Substitutions in a Minibinder for a Nocardioides ABM Domain Protein

The target is an ABM domain-containing protein from Nocardioides.

Target sequence: MSRVVVRYRVRPECAEENLRLVRAVFAELAEIRPDGFAYQSAVLDDGVTFVHQVDGDSTVLRELPAFQRFAWTVGERCEDPPVQSAAHVVGAYDGRTS

Starting binder sequence: SSAERMFRALERIEELAEERYPGFPELQAIMEYMSIQNMIVRLAENPGSEELKERLRRLIEQYREYLKRYAEAYGESFEEAEALIEELEALVQ

Computed backbone of the complex, before any changes:
Amino acid sequence: MSRVVVRYRVRPECAEENLRLVRAVFAELAEIRPDGFAYQSAVLDDGVTFVHQVDGDSTVLRELPAFQRFAWTVGERCEDPPVQSAAHVVGAYDGRTS
Amino acid sequence: SSAERMFRALERIEELAEERYPGFPELQAIMEYMSIQNMIVRLAENPGSEELKERLRRLIEQYREYLKRYAEAYGESFEEAEALIEELEALVQ
């Protein structure tokens, strides 16, 4: 199983814009519902550190207008640049139901 | 134009990586490719800006380090990709 985790930190004055752009990505994904991958984004309690996780094939993101708008400028918003880690899932548990 | 040559060099890097590196591209590659594209556009709009050139060089170096780690993780050669990255860097005076 292939999963990637991307972590970056934005400048504090860019945090609200980054969040808006990320939320737009997920709003567009909810409308289009592409197959083939799972994707989530979280901001840590510091309000500026974002963690994105992808499992599967994320290449459809290249063609999404909302993702293009997010990604075109993300490098400019970052105080600490993105760092990707490949991740191998060693366990999972969801006690909230099925 | 200089921007067109930079775009072609960037595109060649991604094409090589897609051909050679299993599972490429992944999320960071997509994000960084687009950030570099945007900076090439901004530099084309303001070609004398040393600040924009320096920011573009930093983005390219970040992409180089990512690609190098990717190639190493899969036991693939980085030599051809490095040559294309050097070509892109040379276009950023």

All structures and outcomes here are computed, with each verdict drawn from a predicted model of the complex and none from an experiment.

The first mutant changes binder Ile30 to Leu and Ser35 to Leu, both in helix 2. Ile30 rests against target Arg62 and Phe67, while Ser35 hydrogen-bonds to the backbone of target Ala71 and Gly75. The mutant scores far below the starting design and is dropped. No reliable complex emerges. Leucine cannot make serine's side-chain bonds, though either substitution could be responsible.

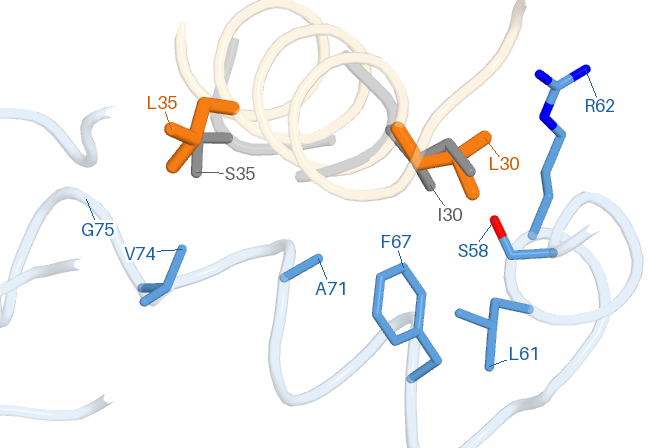
Ile30 to Leu and Ser35 to Leu near target Arg62, Phe67, Ala71 and Gly75, with old side chains gray, new ones orange and target residues blue. Each close-up shows one of several predicted models, with close polar atoms joined by dashes; a bond that most other predictions lack is treated as absent in the text.

In helix 1, binder Glu14, which forms a salt bridge with target Arg62, becomes Phe. The substitution is predicted to be tolerated, without benefit, and Glu stays. The ring lies against the same arginine, perhaps compensating for the lost charge pair.

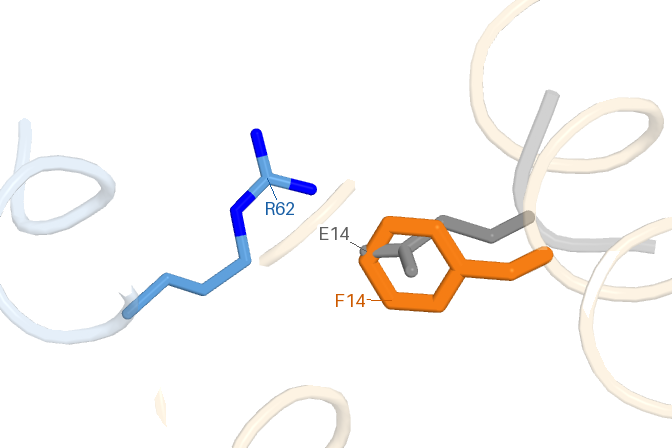
Glu14 to Phe beside target Arg62.

The next mutant combines Met34 to Tyr, Gln37 to Leu and Gln62 to Arg. In binder helix 2, Met34 contacts target Arg62, Phe67, Gln68, Ala71 and Trp72, and Gln37 grazes Trp72; in helix 3, Gln62 meets target Pro81. Computed binding goes up, making this the best design so far. Tyr34 hydrogen-bonds to target Gln68 and the Arg62 backbone, Leu37 lies against Trp72, and the binder's new Arg62 bonds to the target's Pro82 backbone. Both the added hydrogen bonds and the nonpolar cover for tryptophan may contribute.

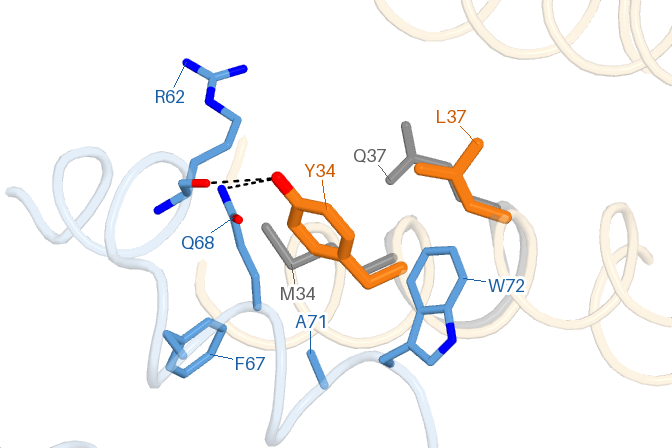
Met34 to Tyr and Gln37 to Leu with target Arg62, Phe67, Gln68, Ala71 and Trp72.

Binder helix 2 then receives Met31 to Ala, Ser35 to Ala and Val41 to Ile. Met31 nestles among target Tyr8, Phe67, Phe70, Val74 and Pro82, Ser35 bonds to the target backbone, and Val41 touches Trp72. The set is predicted to be severely damaging and is discarded. The model finds no convincing placement, plausibly because alanine leaves the methionine's hydrophobic pocket empty, although the effects are not separated.

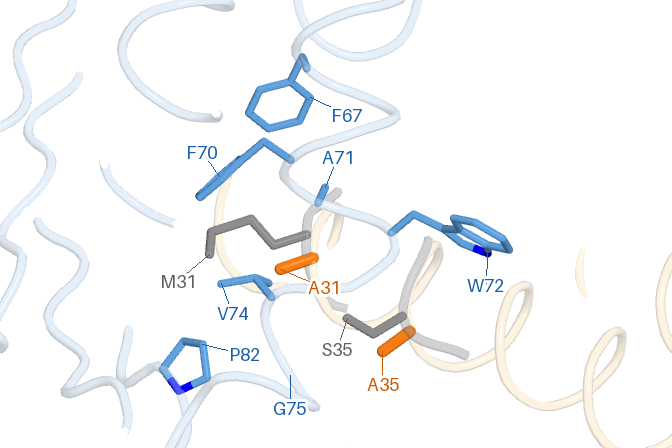
Met31 to Ala and Ser35 to Ala with target Phe67, Phe70, Ala71, Val74 and Gly75.

Another mutant carries Glu32 to Asp and Arg42 to Met in helix 2, and Arg55 to Tyr in helix 3. Binder Glu32 brushes target Pro82, Arg42 forms a salt bridge with target Glu76, and Arg55 just reaches that glutamate. It scores below the best design so far. Asp32 has no lasting contact, Met42 touches Glu76 without pairing charges, and Tyr55 bonds to the target's Gly75 backbone. Losing positive charge near Glu76 may outweigh that new bond.

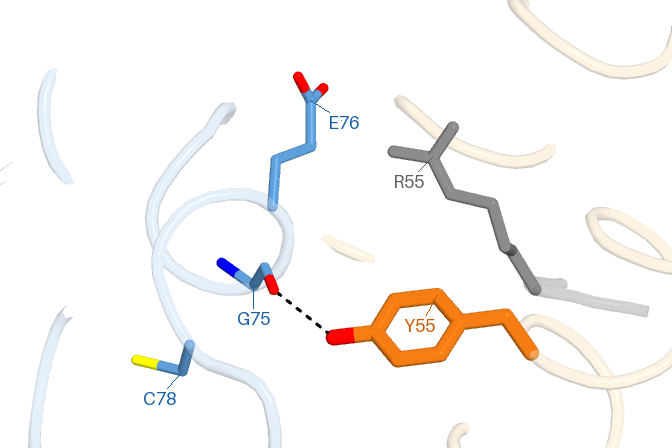
Arg55 to Tyr near target Gly75, Glu76 and Cys78.

Binder Gln28, early in helix 2, hydrogen-bonds to the backbone of target Pro82 and Gln84. It becomes Asn, alongside Ser35 to Ala and Arg62 to Lys, which alter the binder's links to target Ala71, Gly75, Pro81 and Pro82. The combination is computed to be unfavorable. Lys62 still bonds to Pro82, but Asn28 and Ala35 lose their side-chain hydrogen bonds. Asparagine is probably too short to stand in for glutamine here.

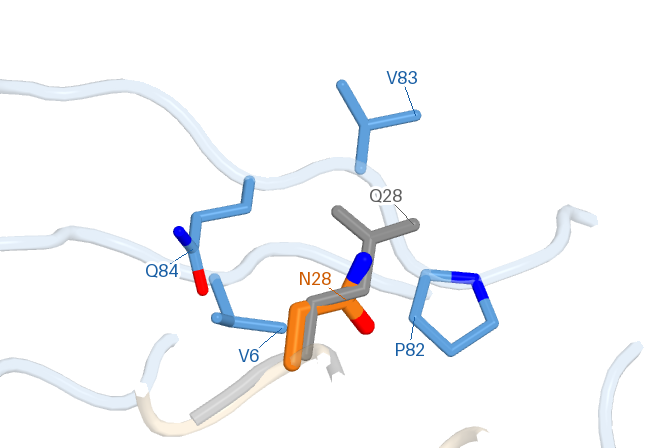
Gln28 to Asn beside target Val6, Pro82, Val83 and Gln84.

Next come Asn38 to Gly in helix 2 and Ala81 to Val in helix 4. Binder Asn38 hydrogen-bonds to target Trp72 and Glu76, whereas Ala81 has no regular target partner. The pair is predicted to be advantageous, and both substitutions are carried forward. Gly38 only skims Trp72, and Val81 stays off the interface. The contacts do not explain the gain, though glycine may leave the tryptophan more room.

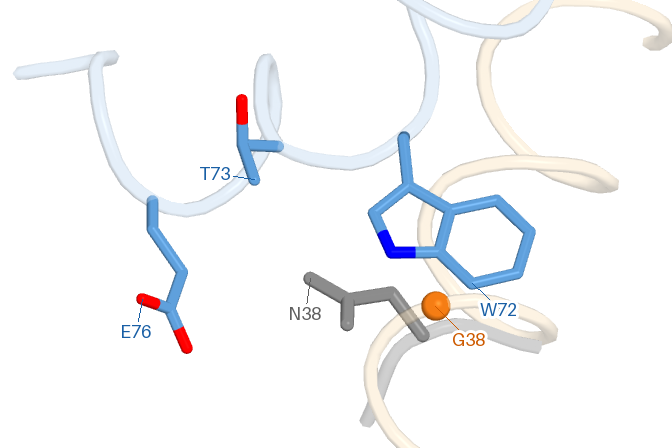
Asn38 to Gly near target Trp72, Thr73 and Glu76.

Glu26 to Ser, in a binder loop, is paired with Tyr70 to Phe in helix 3. Glu26 hydrogen-bonds to target Gln84, and Tyr70 makes no consistent target contact. Computed binding goes down. Ser26 keeps the bond and Phe70 remains unengaged, so the cause is unclear.

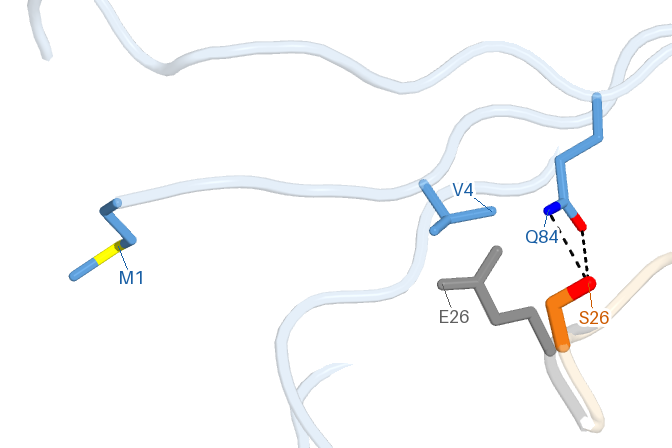
Glu26 to Ser with target Met1, Val4 and Gln84.

Binder Met31, seated among the target's aromatic rings and Val74, is now changed alone to Ser. This is predicted to diminish binding sharply, and no dependable complex forms in the model. A small polar group presumably cannot fill the pocket, in agreement with the earlier Ala31 mutant.

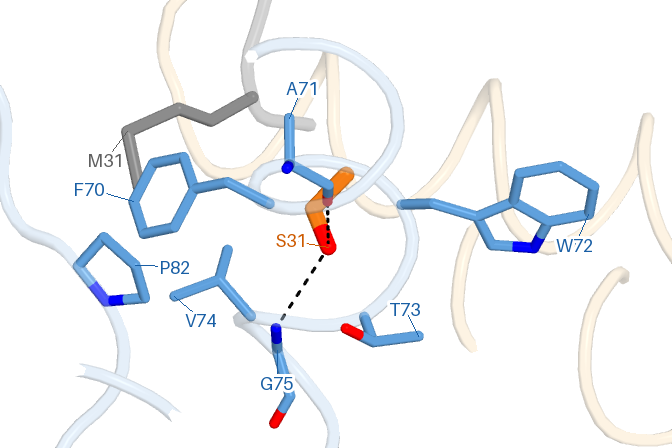
Met31 to Ser near target Phe70, Ala71, Val74 and Pro82.

Tyr66 to Thr replaces a helix 3 residue that leans on target Gln84 and hydrogen-bonds to it. The mutant scores about level with the best design so far, which keeps its Tyr. Thr66 loses touch with the target, suggesting that this contact is dispensable.

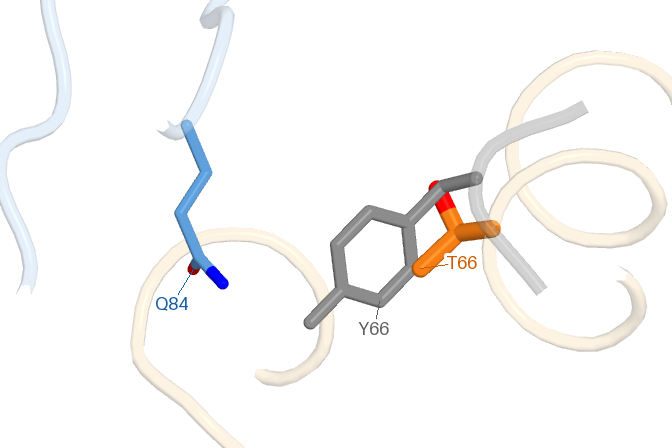
Tyr66 to Thr beside target Gln84.

A further mutant makes Tyr34 to Gly, Gly38 to Tyr and Met39 to Lys. Binder Tyr34 bonds to target Arg62 and Gln68, Gly38 lies at the edge of Trp72, and Met39 touches Glu76. The result is computed to be highly unfavorable, with no trustworthy binding arrangement. Stripping the ring from position 34 and crowding Trp72 from position 38 are both plausible causes.

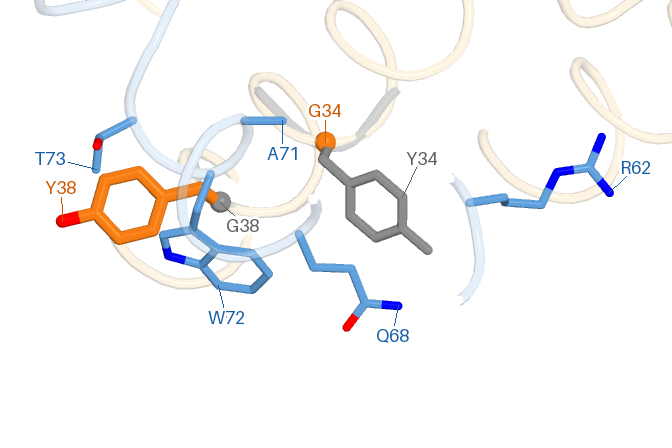
Tyr34 to Gly and Gly38 to Tyr, laid onto the earlier design's pose, with target Arg62, Gln68, Ala71 and Trp72.

Glu14 to Asp and Arg62 to Lys both conserve the binder's charge. Glu14 pairs with target Arg62, while binder Arg62 rests on target Pro81. Together they are predicted to diminish binding. Both contacts survive, leaving the decline unexplained, though Lys62 has now appeared twice in lower-scoring mutants.

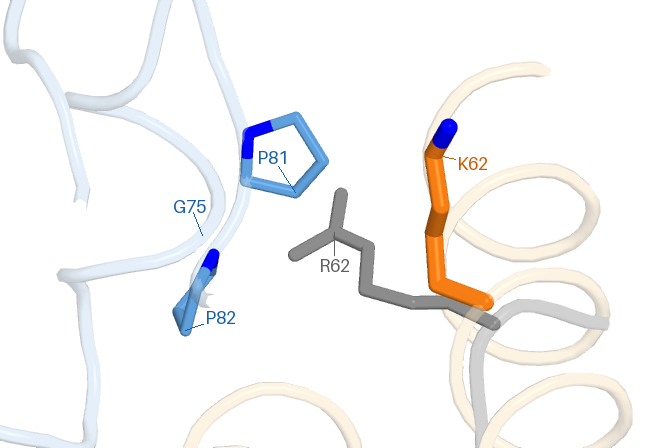
Binder Arg62 to Lys near target Gly75, Pro81 and Pro82.

Binder Arg55, which in the best design so far forms a salt bridge with target Glu76, becomes Asp. Computed binding is essentially unchanged, and Arg stays. Asp55 makes no persistent target contact, so this bridge seems to matter little, perhaps because binder Arg42 also reaches Glu76.

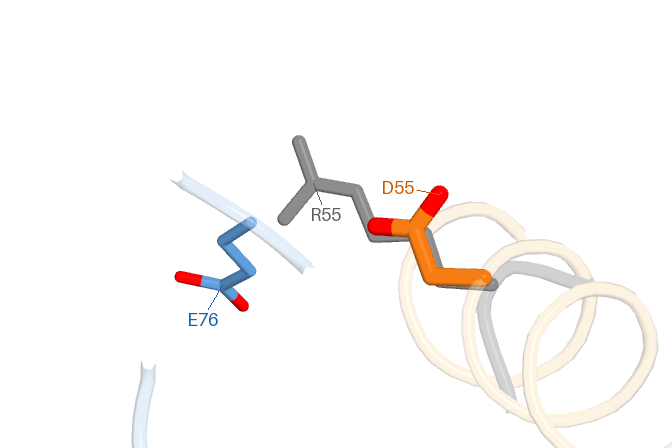
Arg55 to Asp near target Glu76.

Gly38 to Ser adds a side chain where the binder only skirts target Trp72. The mutant scores below the best design so far. Ser38 touches Trp72 and bonds to its backbone, while binder Tyr34 shifts its packing from target Arg62 to Trp72. Even a small side chain here may disturb the fit, despite supplying a hydrogen bond.

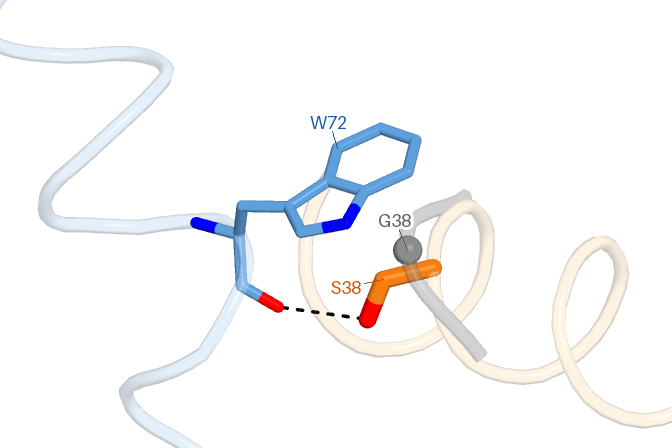
Gly38 to Ser beside target Trp72.

Binder Ser35, hydrogen-bonded to the backbone of target Ala71 and Gly75, is changed to Asn. This substitution is predicted to boost binding and is kept. Asn35 bonds to target Glu76 and the backbone of Trp72 and Gly75, and also touches Val74. Its amide appears to suit this polar helix end in a way that Leu and Ala cannot.

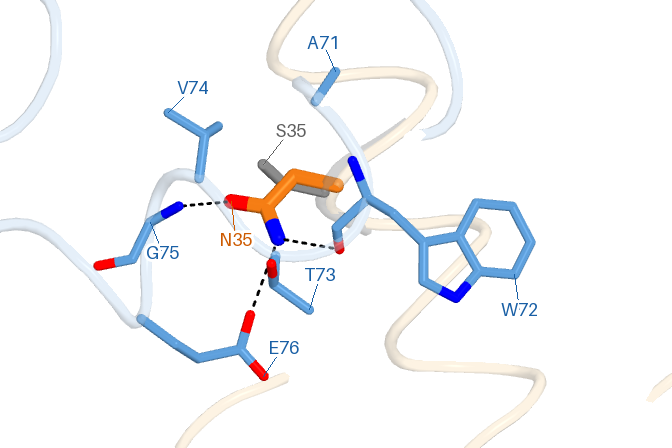
Ser35 to Asn with target Ala71, Trp72, Val74, Gly75 and Glu76.

Gln28 to Ala is then combined with Tyr70 to Phe. Binder Gln28 bonds to the target backbone at Pro82 and Gln84, and Tyr70 lightly touches Gln84. Computed binding goes down steeply. Ala28 retains its main-chain bond to Gln84, but the side-chain bonds vanish, and binder Asn35 loses part of its network. The missing amide is a likely cause, although Phe70 also featured in an earlier decline.

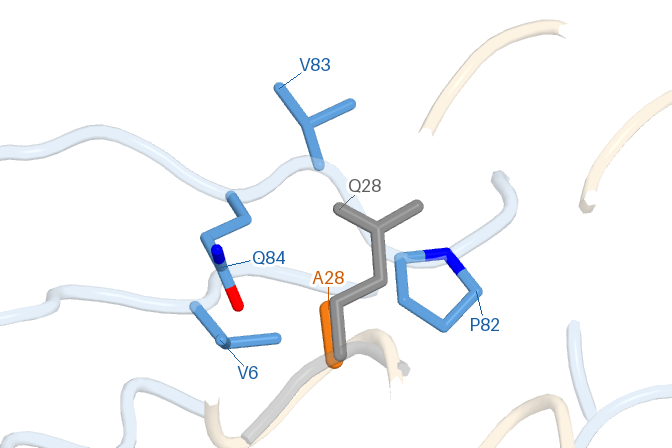
Gln28 to Ala beside target Pro82, Val83 and Gln84.

Gln28 to Met accompanies Leu37 to Phe, altering the binder's backbone-binding glutamine and a contact with target Trp72. The pair is predicted to be strongly damaging. Phe37 still meets Trp72, and Met28 lies along target Pro82, Val83 and Gln84 without side-chain hydrogen bonds. Length alone apparently cannot replace the amide, though Phe37 may share the blame.

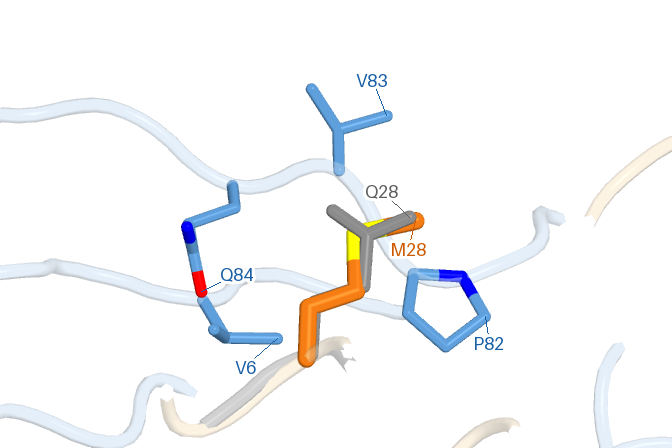
Gln28 to Met beside target Pro82, Val83 and Gln84.

The best design overall is therefore the Asn35 mutant, which also carries Tyr34, Leu37, Gly38, Arg62 and Val81. It scores far above the starting design.

Final binder sequence: SSAERMFRALERIEELAEERYPGFPELQAIMEYYNILGMIVRLAENPGSEELKERLRRLIERYREYLKRYAEAYGESFEEVEALIEELEALVQ

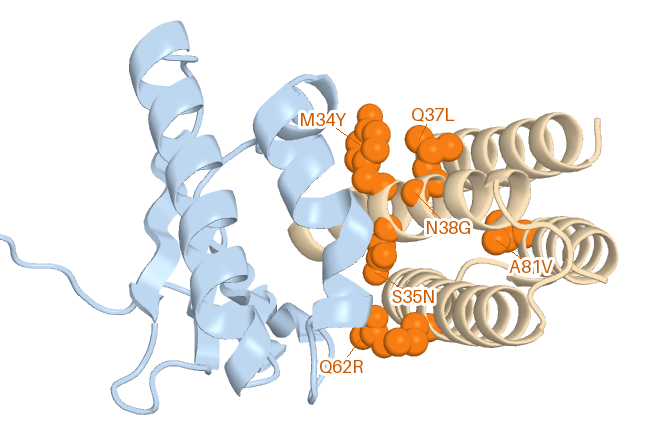
The final complex, with the target pale blue, the binder pale orange and side chains that differ from the start as orange spheres.

The predictions favor an interface carried by binder helix 2. Its hydrophobic center is Met31, set among target Tyr8, Phe67, Phe70 and Val74 and flanked by binder Leu27 and Ile30. On either side, Gln28 and Asn35 offer amides to the target backbone. The best-scoring design also has Tyr34 against target Arg62 and Gln68, Leu37 on Trp72, and binder arginines at 42 and 62 facing target Glu76 and Pro81, although these were tested only in combinations. Binder positions 14, 55 and 66 appear more forgiving. The models argue against shrinking Met31, removing the side-chain hydrogen bonds at 28 or 35, and placing a side chain at 38, where the target's Trp72 seems to need space.